# A minibinder interface with a Crp/Fnr family regulator

The target is a Crp/Fnr family transcriptional regulator from Brevundimonas.

Target sequence: MTDIYTPEREHRMISGQTSTQGLIARLERRDRISSAERMALEHALDAPVLHRAGELILRAGVRTSDCHLLVSGLAARIKGFQSGARSITQLSIAGDFLDLHSLVMKQVDHGVLALTDCITAAAPHRLMTNLIETQPHLGQLFMLELAIDGAIQREWFHRLGRQDALGRMAHLLCELDARIAMAGLGYEDGFSLTMTQEDFADCLGLSSVHVNRTLAELRARDLATWRGGRVEIHDRAGLVAAAGFDPAYLRPDAAPI

Starting binder sequence: MSLETLLRIAKENFEDVASQYPNKELALEYINGLYKLMMKAAKDPEEREVYKKAYEEAKKELS

A model of the two together, with the target as the first chain:
Amino acid sequence: MTDIYTPEREHRMISGQTSTQGLIARLERRDRISSAERMALEHALDAPVLHRAGELILRAGVRTSDCHLLVSGLAARIKGFQSGARSITQLSIAGDFLDLHSLVMKQVDHGVLALTDCITAAAPHRLMTNLIETQPHLGQLFMLELAIDGAIQREWFHRLGRQDALGRMAHLLCELDARIAMAGLGYEDGFSLTMTQEDFADCLGLSSVHVNRTLAELRARDLATWRGGRVEIHDRAGLVAAAGFDPAYLRPDAAPI
Amino acid sequence: MSLETLLRIAKENFEDVASQYPNKELALEYINGLYKLMMKAAKDPEEREVYKKAYEEAKKELS
Repeated sequence: MTDIYTPEREHRMISGQTSTQGLIARLERRDRISSAERMALEHALDAPVLHRAGELILRAGVRTSDCHLLVSGLAARIKGFQSGARSITQLSIAGDFLDLHSLVMKQVDHGVLALTDCITAAAPHRLMTNLIETQPHLGQLFMLELAIDGAIQREWFHRLGRQDALGRMAHLLCELDARIAMAGLGYEDGFSLTMTQEDFADCLGLSSVHVNRTLAELRARDLATWRGGRVEIHDRAGLVAAAGFDPAYLRPDAAPI
Repeated sequence: MSLETLLRIAKENFEDVASQYPNKELALEYINGLYKLMMKAAKDPEEREVYKKAYEEAKKELS
């Protein structure tokens, strides 16, 4: 018995909800979450699982019976080519579901790759469906999460088509800064970003050489630096202007549900 | 939440789904599945009518 703990026992001994912390922080920017709702959400989650950087957490086209909450780390939605080439179509941060839309789709058309060491908690579809039936306010909040997920994907698509390297990079930094802050994480002057520059280049549709040049330009303008796994934002208004960033698509000021 | 706010959110959700999938068959699969989920989240007949209206408008735009 010494090496097996039940999640229920460990949860009672720990005063906080470590698996749901980022998700609840983001949901509470919209509306209050009752104690009953918090407990119901926690009961829908399995024990946390570690994924090492480089691990494929989810395969495209495979039927799944779970949603997956990202508890910590950085993950990417990927779409691959037969040649072995790939694209990153979205990033997931702590507090995001990797695949919330799997509740309503038979299978998802993307993989999910751990860009860093990640901790996830599975949420079985049966338990999520029951959660929505018994806690319809959480169901409404999840529908909003699905809408924001789609809006982020549209925003990335628009910028890949029409923005130069500096604008795309400034936008991604602004978006991550905002999303990480909404999850109750990050710092006043930036956030942790431990992904590789090659993965960052894939997010932006740029070569690694071009990313390096563009990072140098951000430094030269004193807008932001990315060093040692940390982004420091030196001039937030300037970075926002360079990005043409409007956070409205993230719905930071949505009315309570 | 007001029914007007719920209608707006539901319409935005269906619109976001439709724009994510250029393949109309996949977009329809998503909105049909999402509609079933929204009906489970509805508290009363008034909310069900809101979700039905939002769904029907989105489905019409796909055709």

All structures and binding outcomes here are computed predictions, with no experiments behind them.

## Binder helices 2 and 3

With Y30→S and L34→F in place, predicted binding is far weaker than for the starting binder, which remains the working design. Both positions lie on helix 2. Binder Y30 rests against target H101, V104 and M105, while binder L34 only grazes target V104 and L146. The mutant cannot be placed reliably on the target. Serine gives up a broad aromatic surface and phenylalanine adds bulk one turn away, so either could be responsible.

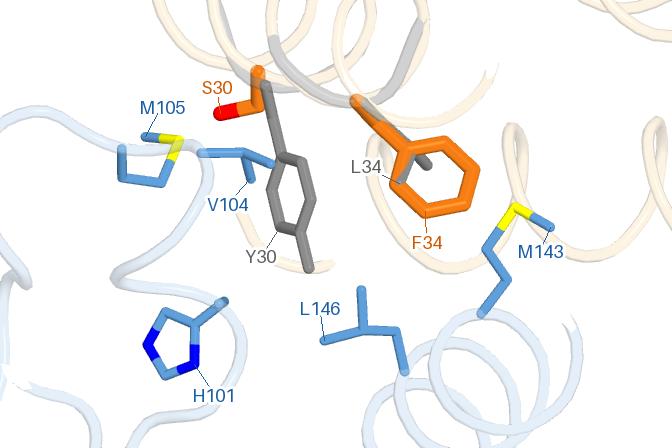
Y30→S and L34→F overlaid on the working design's pose near target H101, V104, M105 and L146, with old side chains gray, new ones orange and target residues blue. These views use one predicted model apiece and draw its polar contacts as dashes; some don't hold up in repeat predictions, and the text doesn't count them.

Carrying L37→R and Y51→S, the binder is predicted to be greatly impaired relative to the working design. Binder L37 on helix 2 sits against target V104 and I132, and binder Y51 on helix 3 meets target M143. No dependable binding mode emerges for the mutant, and it is dropped. A charge facing hydrophobic side chains and the loss of a ring beside methionine are both plausible costs.

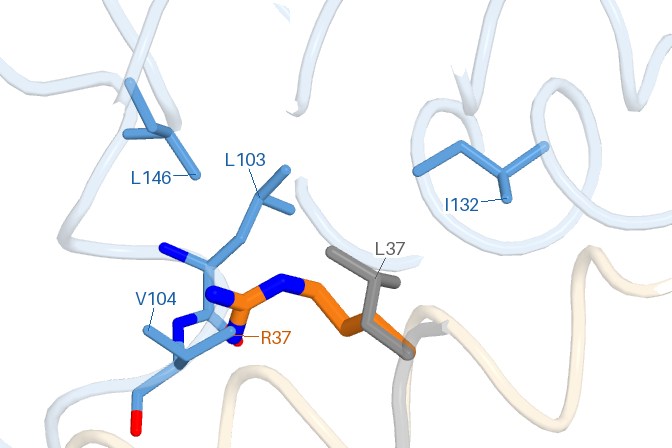
L37→R overlaid on the working design's pose, with target L103, V104, I132 and L146.

For the E29→Y mutant, computed binding is far weaker than that of the working design. Binder E29 on helix 2 lies along target M105 and hydrogen-bonds to the backbone of target K106. With tyrosine, the binder's position becomes uncertain. A rigid ring may be unable to reproduce the way a flexible, acidic side chain fits this target loop, and glutamate stays.

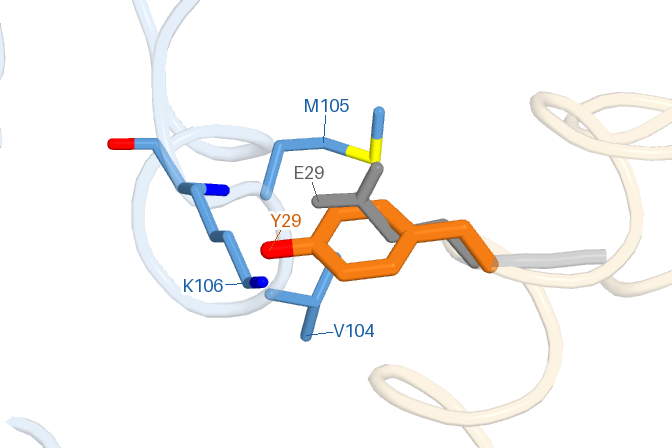
E29→Y modelled in the working design's pose beside target V104, M105 and K106.

If the binder receives Y30→Q alone, it is expected to bind much less strongly. The tyrosine's contacts with target H101, V104 and M105 give way to an unresolved interface, so Y30 is kept. This single substitution shows that position 30 is sensitive in its own right, probably because a narrow polar amide covers this largely nonpolar patch less well than a ring.

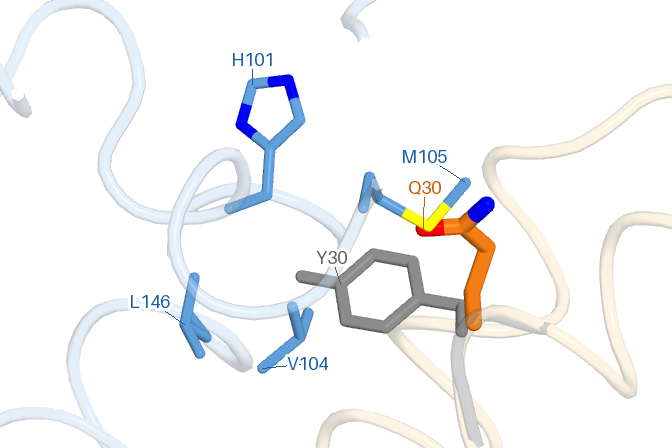
Y30→Q overlaid on the working design's pose, with target H101, V104, M105 and L146.

The mutant with A41→M and E47→K is predicted to bind less strongly than the working design. Binder A41 on helix 2 lightly brushes target I132, P136 and G139, and binder E47 on helix 3 just reaches target Q140. The mutant has no trustworthy placement and is set aside. Methionine may be too large for the space, but its effect cannot be separated from the charge reversal at position 47.

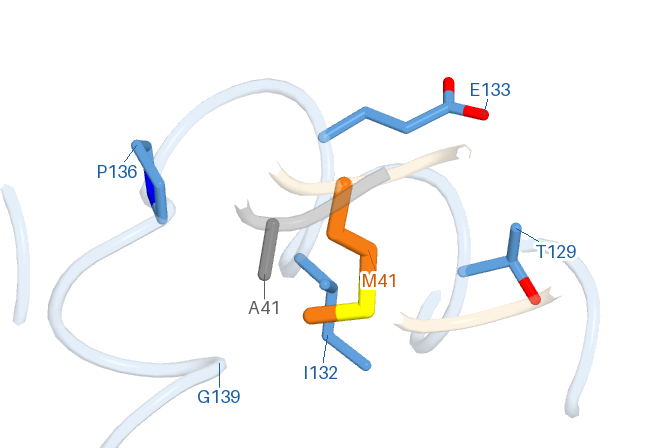
A41→M set into the working design's pose near target I132, E133, P136 and G139.

With E29→L and Y30→I in place, modelled binding is far weaker than for the working design. The original pair covers target M105, with binder E29 also bonding to the target K106 backbone and binder Y30 reaching target H101 and V104. The mutant finds no well-defined fit, and neither substitution is kept. Hydrophobic character alone appears insufficient to replace this pair.

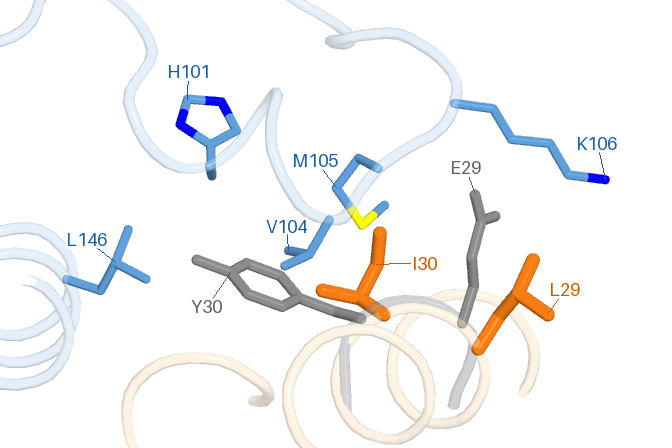
E29→L and Y30→I overlaid on the working design's pose, with target H101, V104, M105 and K106.

Carrying E29→S, the binder is severely impaired in predicted binding compared with the working design. Its placement is unreliable, and the substitution is discarded. Serine is polar, but is probably too short to lie along target M105 or reach the target K106 backbone. Together with the tyrosine result, this suggests that glutamate's length, its charge or both matter here.

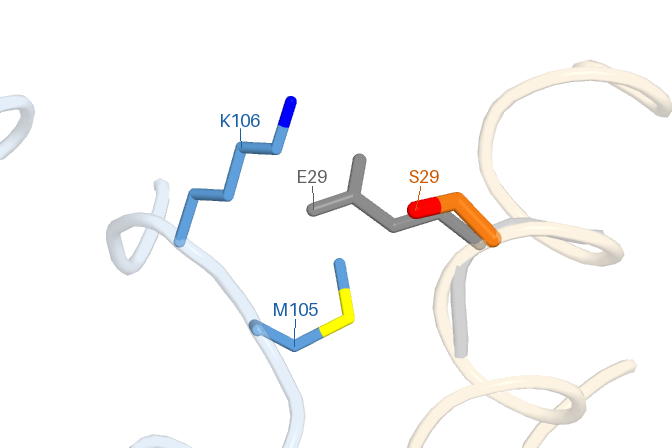
E29→S modelled in the working design's pose beside target M105 and K106.

For the A41→S mutant, predicted binding is far weaker than that of the working design. The alanine makes only glancing contact with target I132, P136 and G139, yet the mutant yields no convincing complex. Those light contacts do not explain so large a loss. A hydroxyl might be costly to bury here, or serine might destabilize the helix. Alanine stays.

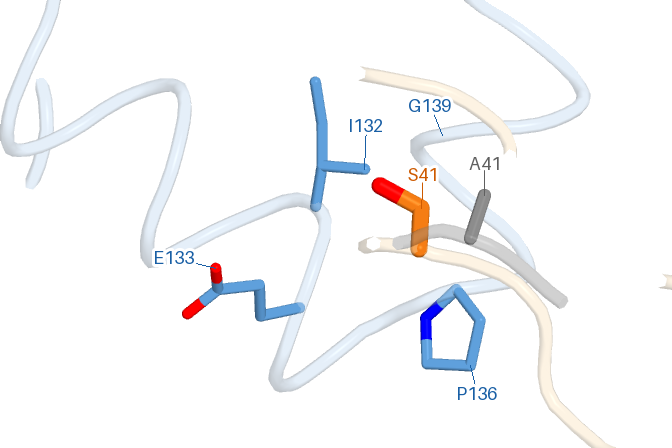
A41→S overlaid on the working design's pose, with target I132, E133, P136 and G139.

If the binder receives L34→V, it is expected to bind much more strongly, and this mutant becomes the working design. Where leucine only skims target V104 and L146, valine packs properly against target V104.

Contacts also change elsewhere. Binder I9 now meets target M143, binder L26 meets target M105, and the backbone of binder E15 hydrogen-bonds to target R154. Binder N13 leaves target M143, while binder D16 loses its contact with target A147 and its salt bridge to target R251. The shorter side chain plausibly lets helices 1 and 2 settle into a better fit.

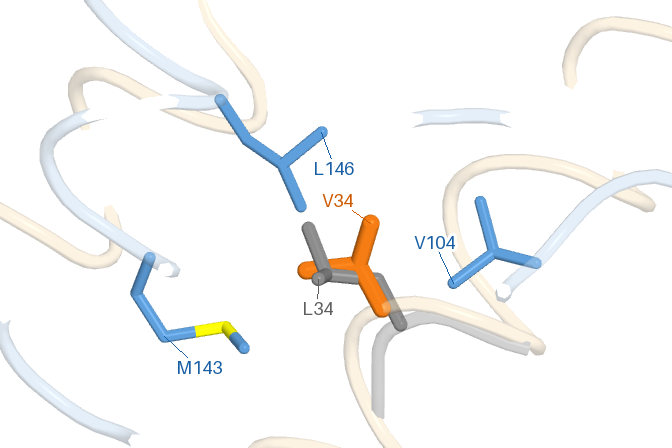
L34→V with target V104, M143 and L146.

## Binder helix 1 and the loops

The mutant with Q20→H and K43→R is predicted to bind more strongly than the working design, and both substitutions are carried forward. At the end of helix 1, binder Q20 has only marginal contact with target G150, Q153 and R154. Histidine lies against target G150 and Q153 and hydrogen-bonds to the G150 backbone. At binder loop position 43, lysine and arginine both rest on target P136. A flat ring may suit the backbone left accessible by glycine, although the gain cannot be assigned to either substitution alone.

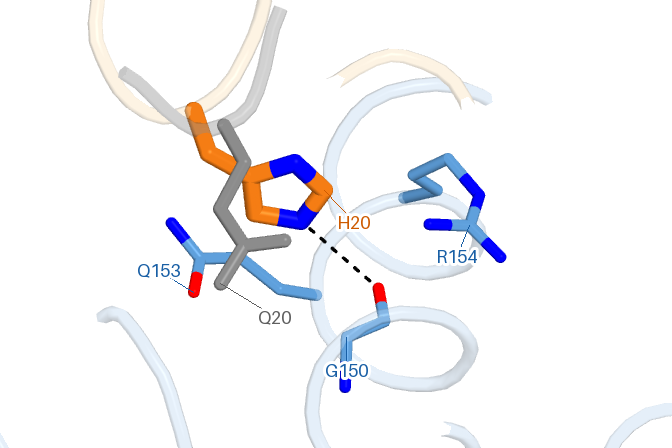
Q20→H with target G150, Q153 and R154.

With H20→I and Y21→E in place, computed binding is far weaker than for the working design. Binder H20 had engaged target G150 and Q153, and binder Y21, in the following loop, had rested on target M105. Neither replacement keeps a consistent contact, and the binder shifts. Binder L6 moves from target Q140 to L144, binder L7 picks up target Q140 as binder M1 loses it, and binder I9 meets target R251.

Binder R8 also moves away from the like charge of target R251, but this does not compensate. Isoleucine has no side-chain hydrogen bond to offer, and glutamate is likely a poorer partner for methionine than tyrosine is. Both substitutions are dropped.

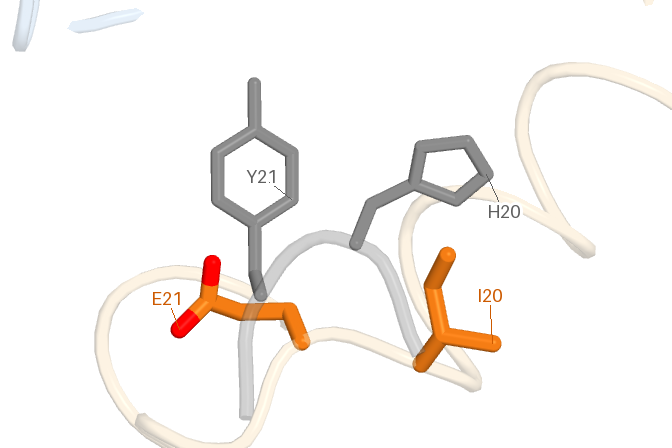
H20→I and Y21→E, with the previous binder overlaid on the mutant's pose and no target residue near enough to draw.

Carrying I9→V and D16→S, the binder is improved in predicted binding and becomes the working design. Both substitutions shorten side chains on helix 1. Binder V9 retains isoleucine's contacts with target M143 and L144 and adds target D253. Binder S16 only brushes target R154, against which the aspartate had packed.

Meanwhile, binder E12 gains a salt bridge to target R154 and a contact with target A147, and binder S19 comes to rest against R154. Removing the aspartate may free that arginine to pair with E12, or valine may let the helix sit closer. Their contributions are not isolated.

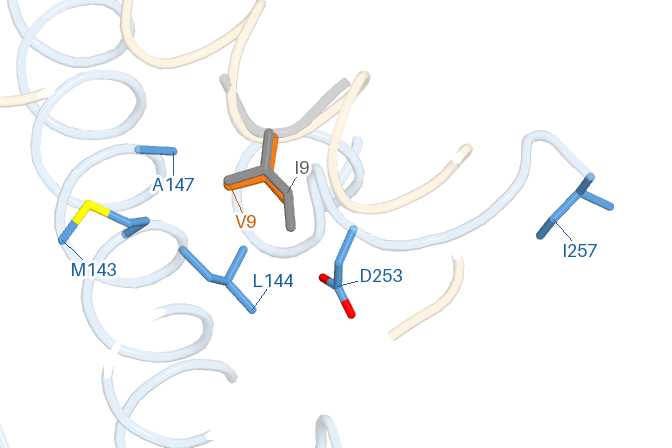
I9→V with target M143, L144, A147, D253 and I257.

## The surface around target M143 and M105

For the M38→E mutant, modelled binding is far weaker than that of the working design. Binder M38 on helix 2 lies against target M143, and with glutamate there is no reliable bound arrangement. The likely cause is a carboxylate placed in a nonpolar contact, where it would shed water without gaining a charged partner. Methionine is retained.

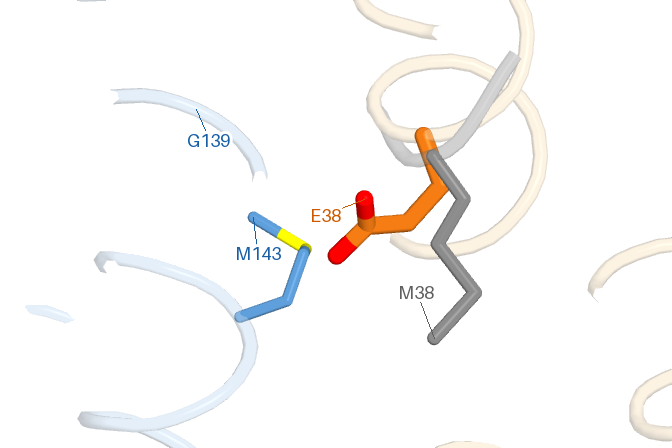
M38→E overlaid on the working design's pose, with target G139 and M143.

If the binder receives Y30→V and A41→S, it is expected to bind much less strongly. In the working design, binder Y30 covers target V104 and M105, while binder A41 now sits against target G139 and hydrogen-bonds through its backbone to target Q140. The mutant cannot be positioned with confidence and is rejected. A41→S was already damaging alone in the starting binder, and valine probably lacks the tyrosine's reach, so both may contribute.

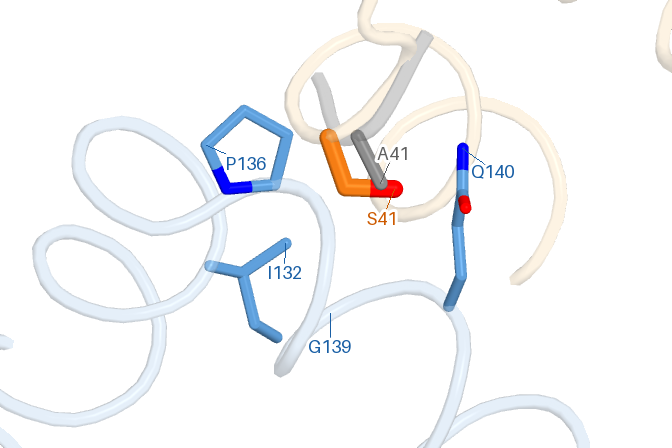
A41→S set into the working design's pose near target I132, P136, G139 and Q140.

The mutant with E12→D and Y30→E is predicted to bind far less strongly than the working design. Binder E12 contacts target A147 and P252 and forms the salt bridge to target R154, while binder Y30 covers target V104 and M105. The mutant's interface is unresolved, and neither substitution is kept. Aspartate preserves the charge but may fall short of the arginine, and glutamate at position 30 presents a charge to a hydrophobic patch.

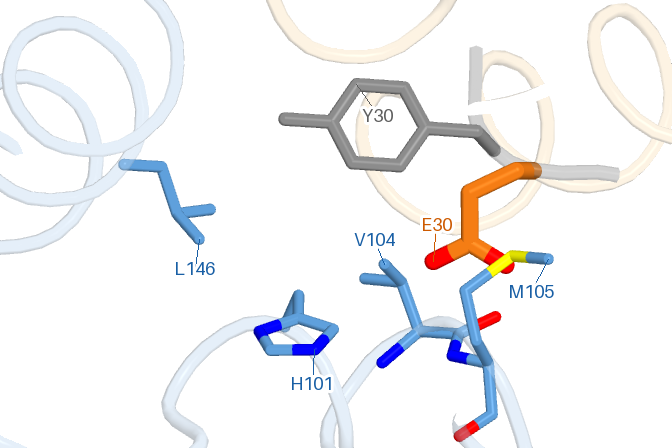
Y30→E overlaid on the working design's pose, with target H101, V104, M105 and L146.

With Y21→I and E29→G in place, predicted binding is far weaker than for the working design, which is left unchanged. Both original residues lean on target M105, and neither replacement holds a stable target contact. On helix 1, binder E12 also loses target A147 and its salt bridge to target R154, and binder S19 no longer rests on that arginine. Less coverage of target M105, perhaps with added flexibility from glycine in helix 2, may loosen the neighboring interface as well.

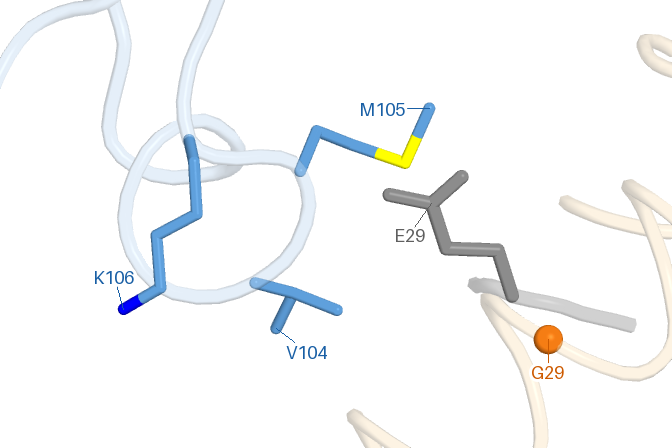
E29→G with target V104, M105 and K106.

Carrying V9→I and M38→K, the binder is heavily impaired in computed binding relative to the working design. Binder V9 contacts target M143, L144 and D253, and binder M38 also meets target M143. The mutant has no credible docking position and is discarded. Isoleucine was tolerated at position 9 in earlier working designs, so suspicion falls on the lysine. That would agree with M38→E in disfavoring charge here, although lysine is not tested alone.

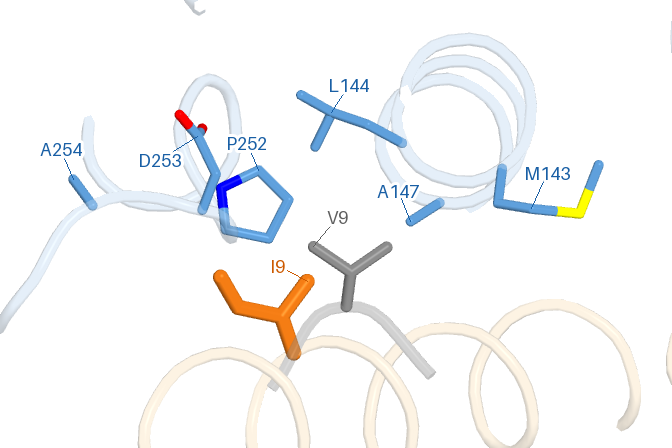
V9→I modelled in the working design's pose near target M143, L144, A147 and D253.

For the mutant with E29→I and R43→T, predicted binding is far weaker than that of the working design. Binder E29 lies along target M105, and binder R43 rests on target P136 and now hydrogen-bonds to target Q140. The mutant's placement is uncertain, and it is not adopted. Both replacements are shorter, uncharged and β-branched, so lost reach or charge at either site could explain the result. E29 no longer bonds to target K106 in this working design, so the loss of that bond is not the explanation.

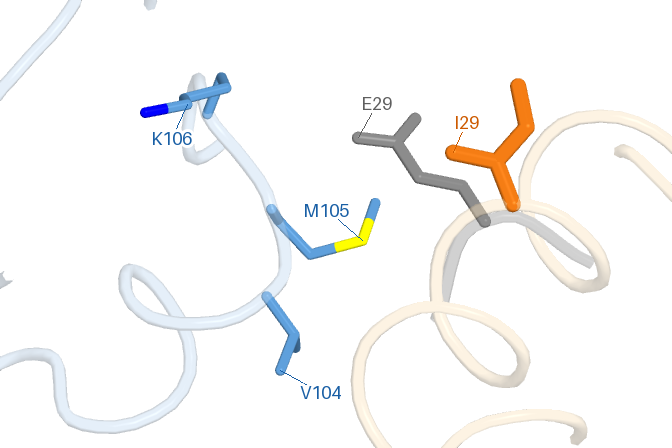
E29→I overlaid on the working design's pose, with target V104, M105 and K106.

## The whole interface

The best design overall carries I9→V, D16→S, Q20→H, L34→V and K43→R. It is predicted to bind far more strongly than the starting binder, and its interface is modelled with confidence.

Final binder sequence: MSLETLLRVAKENFESVASHYPNKELALEYINGVYKLMMKAARDPEEREVYKKAYEEAKKELS

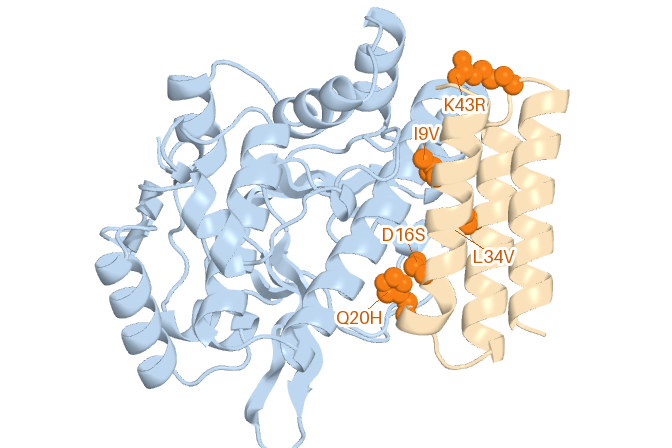
The final complex, with the target pale blue, the binder pale orange and side chains that differ from the start shown as orange spheres.

The predictions favor a hydrophobic face on binder helix 2. Aromatic Y30 covers target V104 and M105, and compact V34 fits against target V104, giving the largest single improvement. Binder L37 spans target L103, V104, I132 and M143, binder M38 meets target M143, and a small alanine at position 41 sits against target G139. Binder Y21, L26 and E29 surround target M105, with glutamate preferred at position 29 in every comparison made.

Around this face, the predictions favor a small hydrophobic residue at binder position 9 against target M143 and L144, along with polar side chains that reach specific partners. Binder E12 pairs with target R154, with a small serine nearby at binder position 16. Binder H20 bonds to the target G150 backbone, and binder R43 reaches target P136 and Q140. These preferences come from paired substitutions and are less certain individually.

The changes to avoid, according to the predictions, are removing the ring at binder position 30, replacing E29, putting serine at 41 and introducing charge at 38. Paired substitutions also caution against extra bulk at 34 or 41, charge at 37, shortening E12, and giving up H20 or Y21.